# Nanobody variants against an Actinomycetes RidA family protein

Target, a RidA family protein from Actinomycetes: MTTIDVYDHGIPAESHFGYAQAIRSGDLIHVSGQLSFDEAGVFHPEDGVAAQLEQTYANLDKVLAHYGATRNQVVSQTLYTVGLVGNAEVVAKGNRAYFGTHRPVSTALGVTELTFPGQLVEISCVIDTKLPA

Starting nanobody, numbered sequentially along the chain: QVQLQESGGGLVQAGGSLRLSCAASAAIFEFYGVGWYRQAPGKERAAAAAAEAISRRGAADSVKGRFTISRDNAKNTVYLQMNSLKPEDTAVYYCAAQDVVTVKLDYWGQGTQVTVSS

Predicted complex (target, then binder):
């Protein structure tokens, strides 16, 4: 019998938009697009790409911690950025700072807009618990 | 009906700690993000300028590492733990509710005074 481990940050957007932050199915953890909601569930539209990216990765860390997983176990990520061409170095620096020597397979793409006014960054990923910690 | 109510403010010596609480009605807490904001002495909150937001990661360097936000969904409460307080932290502290769709701050508490003496 398969057990599904659903994770939420516990913020209002999850119920309003009808999504989980992550679902573990077997060895894989499927992570919804993380964005820069803070610890109180508040979004800060005045933040630039660097600040939003830092908070976005901090929220990914919460998903990892819930499952006892590490950044080294992120197998793939997709990075969505409003204005990516003008912010590519900021995004690349944030990625390198977060993962260190680990190199998840990655797609980075520019988008016209994301869900919330002022939202510049969103990152979805897959975590494989069979990868080395 | 009271929709947001701050508590826990007061007078404290520099280096001390306080924990502020923001109790929200169930309707607010279910549909809104609830964050912390502060207004320095001698300044009025202007319609075009927001009070300094405290609840976000990467808040101003002056509070980084000293203030911690937590959300308790069972109690419909958001907390602000303030450590290593400095006289510059003297302010009126507000909680406010952000609509999850528009990201506008629709409701404000009445505020609680924090005064840090040297």
């Amino acid at each position: 019998m398969t057990t599904i481990d659903v994770y939420d940050h516990g913020i209002p957007a999850e119920s309003h938009f009808g999504y989980a932050q992550a679902i573990r199915s077997g060895d894989l953890i499927h992570v919804s697009g993380q964005l820069s909601f803070d610890e109180a569930g508040v979004f800060h539209p005045e933040d630039g790409v660097a600040a939003q990216l830092e908070q976005t990765y901090a929220n990914l860390d919460k998903v990892l911690a819930h499952y006892g997983a590490t950044r080294n176990q992120v197998v793939s990520q997709t990075l969505y950025t409003v204005g990516l061409v003008g912010n590519a170095e900021v995004v690349a620096k944030g990625n390198r700072a977060y993962f260190g020597t680990h190199r998840p397979v990655s797609t980075a793409l520019g988008v016209t807009e994301l869900t919330f006014p002022g939202q510049l960054v969103e990152i979805s990923c897959v975590i494989d618990t069979k990868l080395p910690a | 009906q009271v929709q947001l109510q701050e508590s826990g403010g007061g007078l404290v010596q520099a280096g001390g700690s306080l924990r502020l609480s923001c109790a929200a009605s169930a309707a607010i807490f279910e549909f809104y993000g609830v964050g912390w904001y502060r207004q320095a002495p001698g300044k009025e909150r202007a319609a075009a300028a927001a009070a300094e937001a405290i609840s976000r990661r990467g808040a101003a360097d002056s509070v980084k590492g000293r203030f911690t936000i937590s959300r308790d969904n069972a109690k419909n409460t958001v907390y602000l733990q303030m450590n290593s307080l400095k006289p510059e932290d003297t302010a009126v502290y507000y909680c406010a509710a952000q609509d999850v769709v528009t990201v506008k701050l629709d409701y404000w508490g009445q505020g609680t005074q924090v005064t840090v003496s040297s």

All structures and binding outcomes here are computed predictions, not experimental measurements.

## p.Gly35Lys and p.Arg57Asn

Q: How do p.Gly35Lys in CDR1 and p.Arg57Asn in CDR2 affect the starting design?

A: They are predicted to weaken binding. Lys35 packs against target Val42, which glycine only grazed, but the shorter Asn57 gives up arginine's packing on target Gln55. Binder Arg56 gains a hydrogen bond to Gln55, while CDR3 loses some packing on target Phe43 and Phe116, a plausible cost. The start remains the running best.

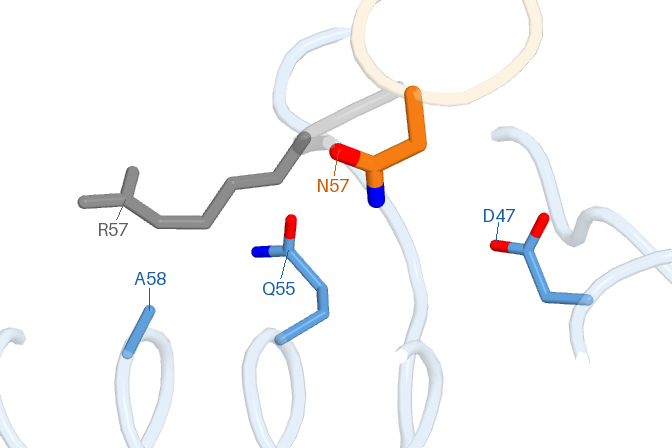
The p.Arg57Asn site near target Asp47, Gln55 and Ala58, with the old side chain gray, the new one orange and target residues blue. Throughout, dashed lines are the polar contacts of just the one model drawn; only those that persist from model to model count as bonds in the text.

## p.Phe31Tyr, p.Val34Pro and p.Gly35Ala

Q: What follows from combining p.Phe31Tyr, p.Val34Pro and p.Gly35Ala in CDR1?

A: The variant comes out far behind in the prediction, with no reliable binding arrangement. The original residues lightly touch target Pro12, Ala40 and Val42. Proline lacks a backbone NH and might distort this stretch, though its effect is not isolated.

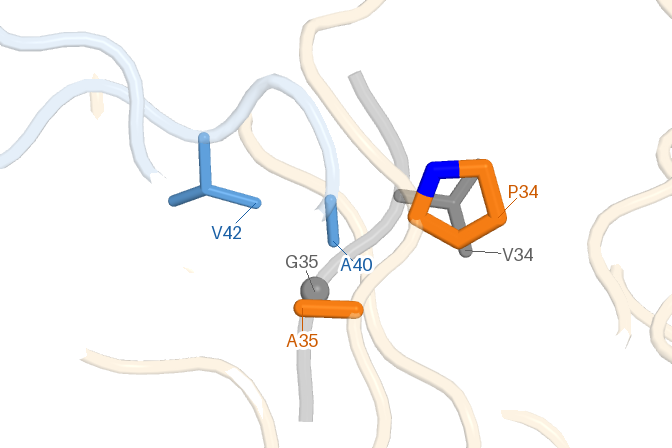
The p.Gly35Ala and p.Val34Pro sites with target Ala40 and Val42.

## p.Gly33Leu, p.Gly35Phe and p.Ser55Met

Q: How does the nanobody respond to p.Gly33Leu and p.Gly35Phe in CDR1, with p.Ser55Met in CDR2?

A: The set is predicted to be severely damaging, and the model cannot place the binder confidently. Both glycines lie beside target Val42, and Ser55 skims target Asp38 and His44. Added bulk may crowd this loop, particularly at binder position 33.

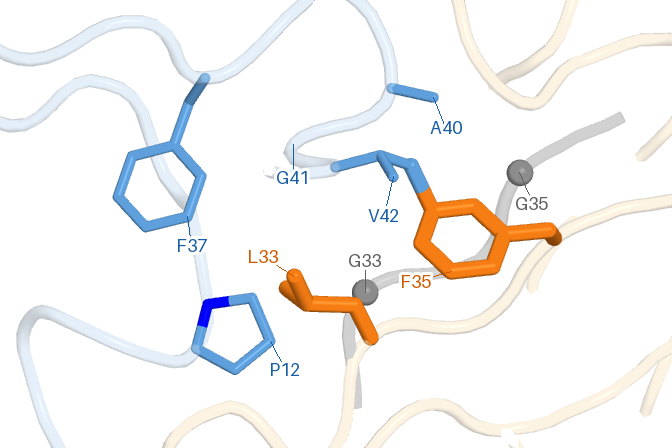
The p.Gly33Leu and p.Gly35Phe sites with target Pro12, Phe37, Ala40, Gly41 and Val42.

## p.Ser55His, p.Gly58Asn and p.Val100Ile

Q: What do p.Ser55His and p.Gly58Asn in CDR2 do alongside p.Val100Ile in CDR3?

A: They are predicted to be tolerated, leaving the running best in place. His55 turns a light touch into a hydrogen bond with target Asp38 and packs on Asp38 and Ala40. Ile100 keeps valine's contacts with target Pro12 and His16, and position 58 still has no consistent partner. Binder Arg56 and Arg57 engage target Asp38 and Glu39 respectively, but framework Arg71 loses its hydrogen bond to the target Ala40 backbone, perhaps offsetting the gains.

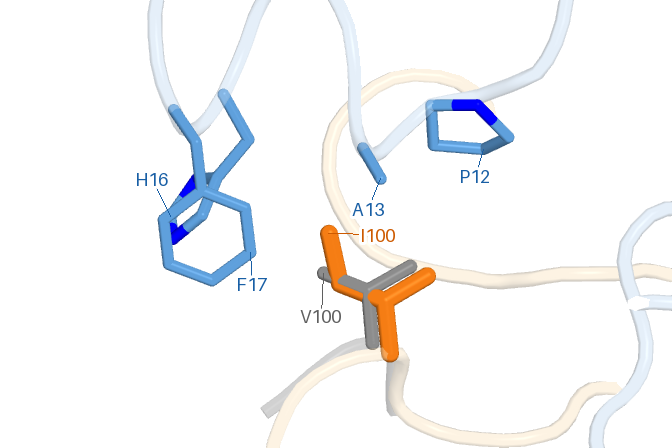
The p.Val100Ile site with target Pro12, Ala13, His16 and Phe17.

## p.Val34Tyr and p.Gln98Val

Q: What happens with p.Val34Tyr in CDR1 and p.Gln98Val in CDR3?

A: Predicted binding weakens sharply, and no dependable complex emerges. Gln98 packs on target Val42 and Phe43 and hydrogen-bonds to the Phe43 backbone, which a valine side chain cannot do. Tyr34, near target Ala40, could also contribute.

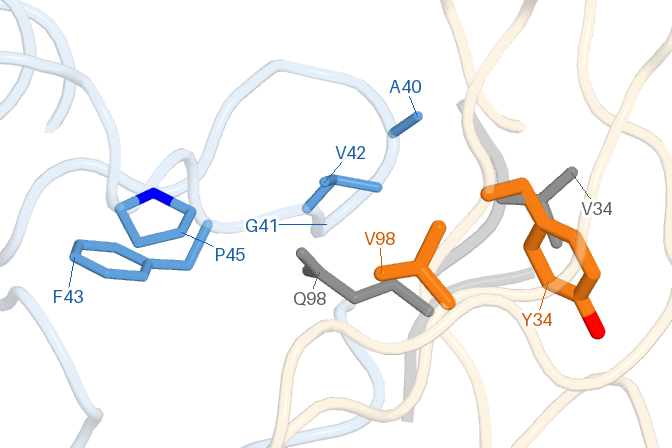
The p.Gln98Val and p.Val34Tyr sites with target Ala40, Gly41, Val42, Phe43 and Pro45.

## p.Arg56Ser and p.Gln98Phe

Q: How does p.Arg56Ser in CDR2 combine with p.Gln98Phe?

A: This pair falls far behind in the prediction, its placement uncertain. Arg56 only brushes target Gln55, so suspicion rests more on Phe98, whose ring cannot supply glutamine's hydrogen bond to the target backbone.

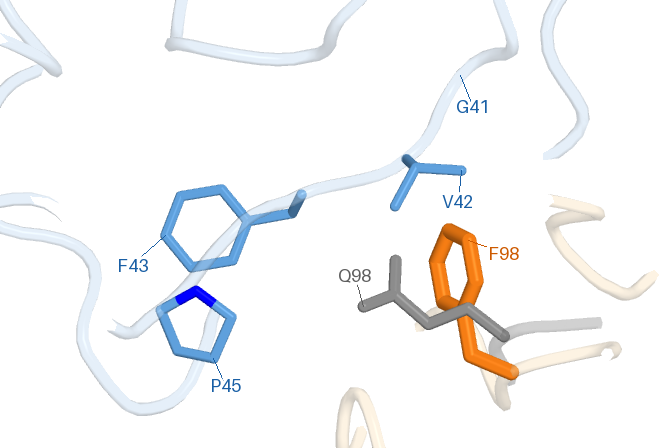
The p.Gln98Phe site with target Gly41, Val42, Phe43 and Pro45.

## p.Glu30Asp, p.Gly33Arg and p.Ser55Gly

Q: What is the effect of p.Glu30Asp and p.Gly33Arg in CDR1, together with p.Ser55Gly?

A: They are predicted to weaken binding greatly, leaving no trustworthy docked structure. Glu30 only grazes target Pro12 and Ser15, and Ser55 is similarly peripheral. Arginine may be too long for the space Gly33 occupies beside target Ala40, Gly41 and Val42.

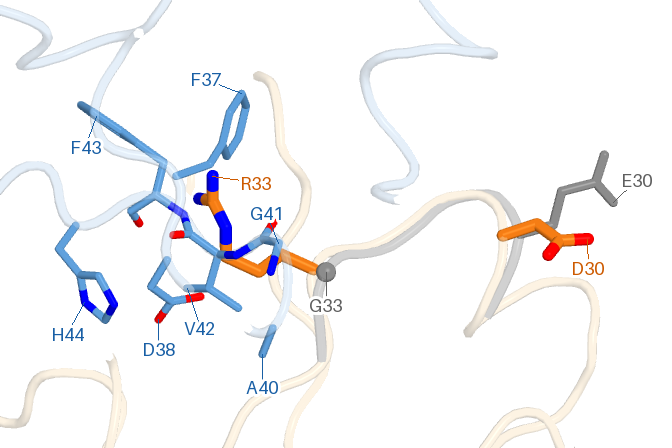
The p.Gly33Arg and p.Glu30Asp sites, laid onto the earlier design's pose, with target Phe37, Asp38 and Ala40 through His44.

## p.Glu30Lys and p.Phe31Asn

Q: How do the CDR1 replacements p.Glu30Lys and p.Phe31Asn fare?

A: The variant comes out about level in the prediction and is not carried forward. Both positions touch target Pro12 only lightly, before and after, which may explain why reversing a charge and removing a ring matter so little.

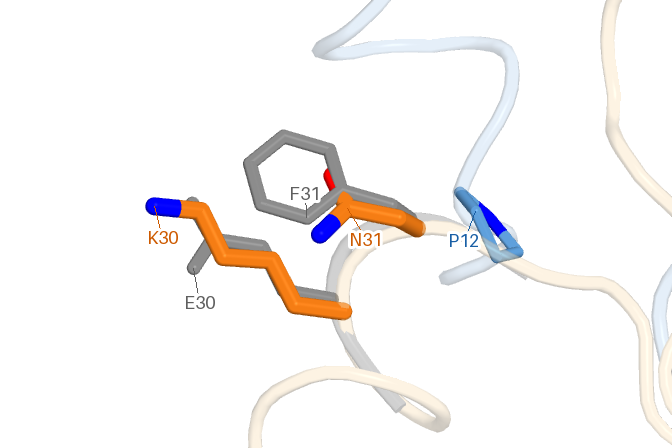
The p.Glu30Lys and p.Phe31Asn sites with target Pro12.

## p.Phe31Asp, p.Val34Met and p.Ser55Ile

Q: What comes of p.Phe31Asp, p.Val34Met and p.Ser55Ile?

A: The combination is predicted to be damaging. Asp31 edges toward target His16, Met34 and Ile55 keep their predecessors' faint contacts, and binder Arg56 gains packing on target Glu46. These contacts do not explain the decline.

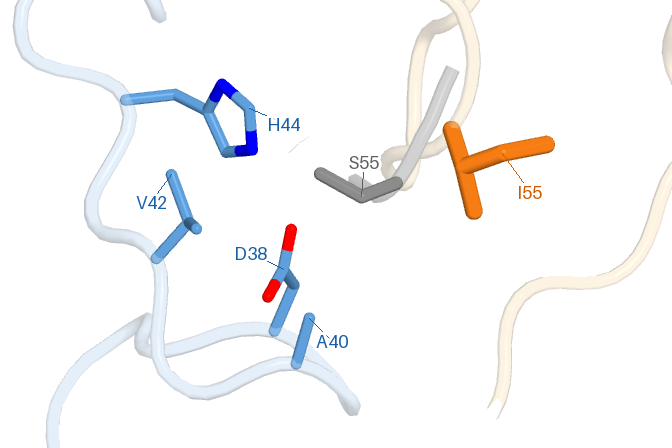
The p.Ser55Ile site with target Asp38, Ala40, Val42 and His44.

## p.Gly33Asp and p.Val34Thr

Q: What do the neighboring replacements p.Gly33Asp and p.Val34Thr do?

A: They put the variant far behind in the prediction, without a settled position on the target. Aspartate brings a charge beside target Ala40, Gly41 and Val42, where backbone carbonyls could repel it. Threonine keeps valine's shape but adds polarity, and either change could be responsible.

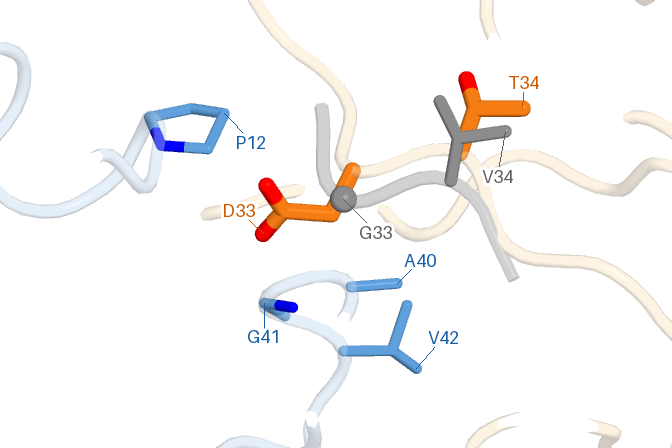
The p.Gly33Asp and p.Val34Thr sites with target Pro12, Ala40, Gly41 and Val42.

## p.Val34Trp and p.Arg56Leu

Q: How does the design respond to p.Val34Trp with p.Arg56Leu?

A: A large loss of binding is predicted, and the complex is not reliably modelled. Neither original side chain makes much target contact. Every variant replacing Val34 has fallen behind, suggesting that it supports the binder's local structure, although it is never changed alone.

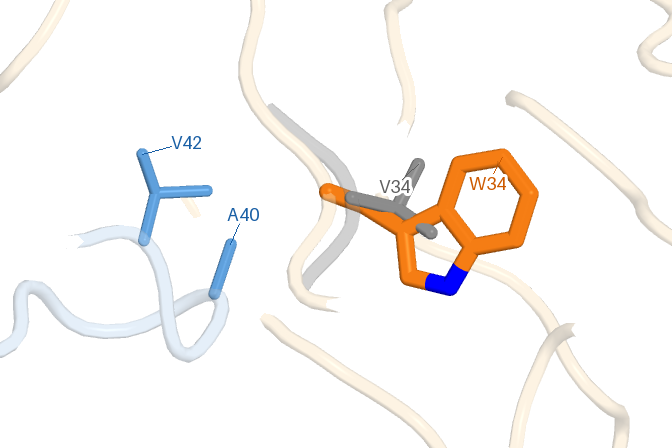
The p.Val34Trp site with target Ala40 and Val42.

## p.Gln98Tyr and p.Val101Leu

Q: What results from p.Gln98Tyr and p.Val101Leu in CDR3?

A: The prediction finds them highly damaging and yields no convincing docking. Tyrosine can hydrogen-bond, but probably not with the geometry glutamine offers the target Phe43 backbone. Leu101 may also disturb valine's fit against target His16.

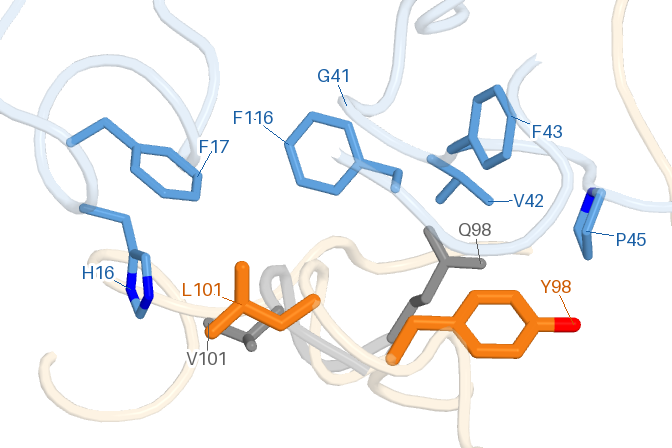
The p.Gln98Tyr and p.Val101Leu sites with target His16, Phe17, Gly41, Val42, Phe43, Pro45 and Phe116.

## p.Phe31Leu and p.Val100Ile

Q: How does p.Phe31Leu pair with p.Val100Ile?

A: Predicted binding is essentially unchanged, so the start is still the running best. Leu31 grazes target Pro12 as phenylalanine did. Ile100 keeps target His16 and trades Pro12 for Ala13 and Phe37, apparently an even exchange.

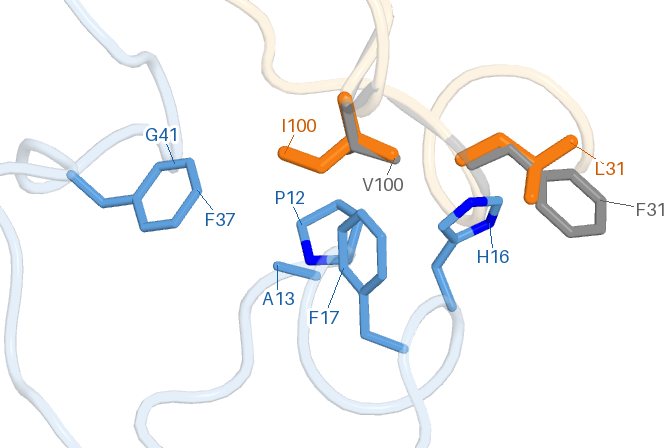
The p.Val100Ile and p.Phe31Leu sites with target Pro12, Ala13, His16, Phe17, Phe37 and Gly41.

## p.Phe31Asp, p.Tyr32Arg and p.Val103Ile

Q: What happens when p.Phe31Asp and p.Tyr32Arg in CDR1 join p.Val103Ile in CDR3?

A: The variant comes out ahead in the prediction and becomes the running best. Ile103 retains valine's packing on target Phe43, Phe116 and Pro117 and reaches Pro45, while binder Val100 adds target Ala13. Asp31 and Arg32 stay in light contact with target Pro12, and Asp31 also brushes His16. Fuller coverage of the hydrophobic patch is a plausible cause, but the replacements share the credit.

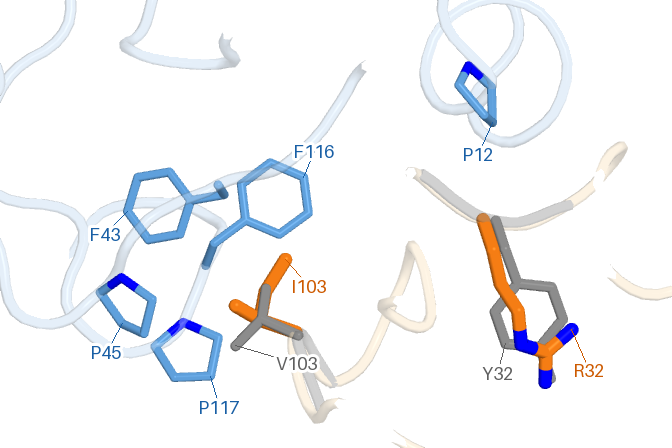
The p.Val103Ile and p.Tyr32Arg sites with target Pro12, Phe43, Pro45, Phe116 and Pro117.

## p.Glu30Lys and p.Gly33Ser

Q: What do p.Glu30Lys and p.Gly33Ser do to the running best?

A: They are predicted to strengthen binding, and both are kept. Where glycine only skimmed the target, Ser33 packs on Gly41 and Val42 and hydrogen-bonds to the Gly41 backbone. A small, neutral donor seems to fit where leucine, arginine and aspartate may not. Lys30, like glutamate, just grazes target Pro12, making serine the likelier contributor.

Elsewhere, binder Ser55 gains packing on target Asp38, and Arg57 shifts from target Gln55 to Glu54. Binder Val34 and Arg71 lose their hydrogen bonds to the target Ala40 backbone.

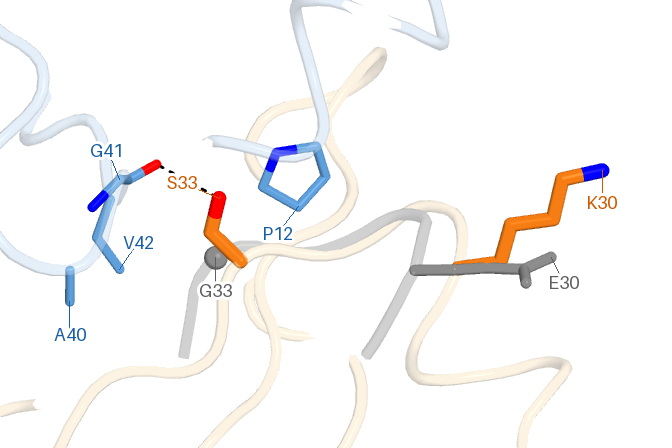
The p.Gly33Ser and p.Glu30Lys sites with target Pro12, Ala40, Gly41 and Val42.

## p.Lys30His and p.Ala53Ser

Q: How do p.Lys30His in CDR1 and p.Ala53Ser in CDR2 compare with the running best?

A: The pair is predicted to be advantageous and is carried forward. His30 adds a faint contact with target Ser15, and Ser53 brushes target Asp38 as well as His44. Binder Arg57 now forms a salt bridge with target Glu54 and regains packing on Gln55, so the benefit may be indirect.

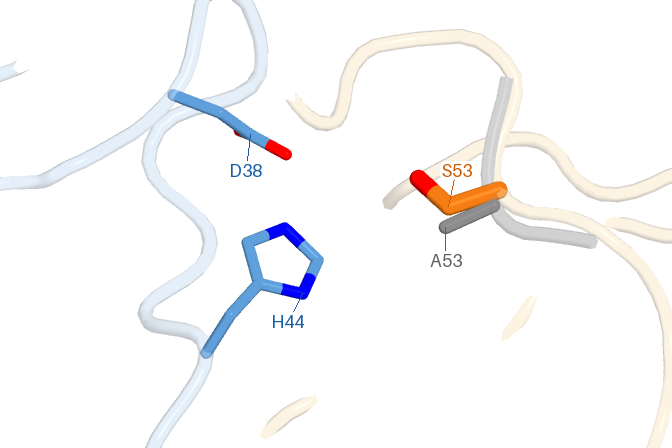
The p.Ala53Ser site with target Asp38 and His44.

## p.Ser33Gly, p.Arg57Asn and p.Val100Ile

Q: What follows from p.Ser33Gly, p.Arg57Asn and p.Val100Ile?

A: The variant comes out behind in the prediction and is not kept. Gly33 loses the hydrogen bond to target Gly41. Neutral Asn57 still packs on target Gln55 but forfeits the Glu54 salt bridge, and Ile100 swaps target Pro12 for Phe37. Hydrogen bonds to the target Ala40 and Gly10 backbones return, while binder Asp31, Ser55 and Arg56 lose contacts with target His16, Asp38 and Glu46 respectively. Since Ile100 appears in two tolerated variants, the other replacements are the likelier causes.

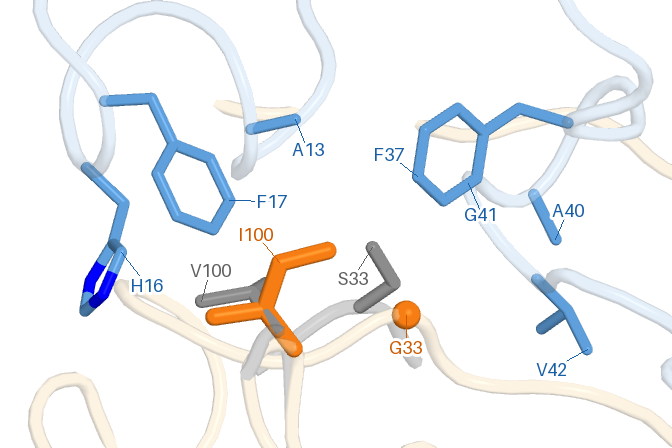
The p.Val100Ile and p.Ser33Gly sites with target Ala13, His16, Phe17, Phe37, Ala40, Gly41 and Val42.

## The final design

The best design carries p.Glu30His, p.Phe31Asp, p.Tyr32Arg, p.Gly33Ser, p.Ala53Ser and p.Val103Ile. It comes out far ahead of the start in the prediction, with a confidently modelled interface.

Final sequence: QVQLQESGGGLVQAGGSLRLSCAASAAIFHDRSVGWYRQAPGKERAAAAAAESISRRGAADSVKGRFTISRDNAKNTVYLQMNSLKPEDTAVYYCAAQDVVTIKLDYWGQGTQVTVSS

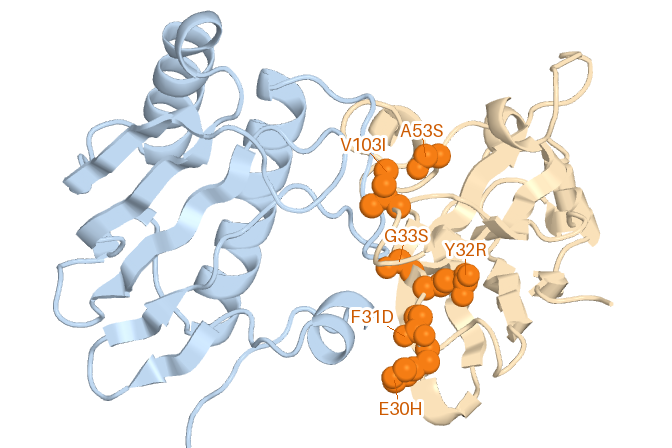
The whole final complex, with the target pale blue, the binder pale orange and side chains that differ from the start as orange spheres.

## What this target wants from a binder

The predictions favor aliphatic side chains in CDR3: Ile103 against target Phe43, Pro45, Phe116 and Pro117, Val100 against Pro12, Ala13 and His16, and Val101 against His16. Framework Ile69 and Arg71 add packing on target Ala40 and Pro12 respectively.

They also favor well-placed hydrogen bonds, from binder Gln98 and Ser33 to the backbones of target Phe43 and Gly41, and from binder Asp31 and Ser55 to target His16 and Asp38. Long, positive CDR2 side chains suit the target's acidic residues, with Arg56 pairing with Glu46 and Asp47, and Arg57 with Glu54.

The predictions disfavor bulk or charge at binder position 33, asparagine at 57, and replacing Val34, Gly35 or Gln98, while positions 30 and 31 accept varied chemistry. Because every variant combines replacements, these preferences remain inferences.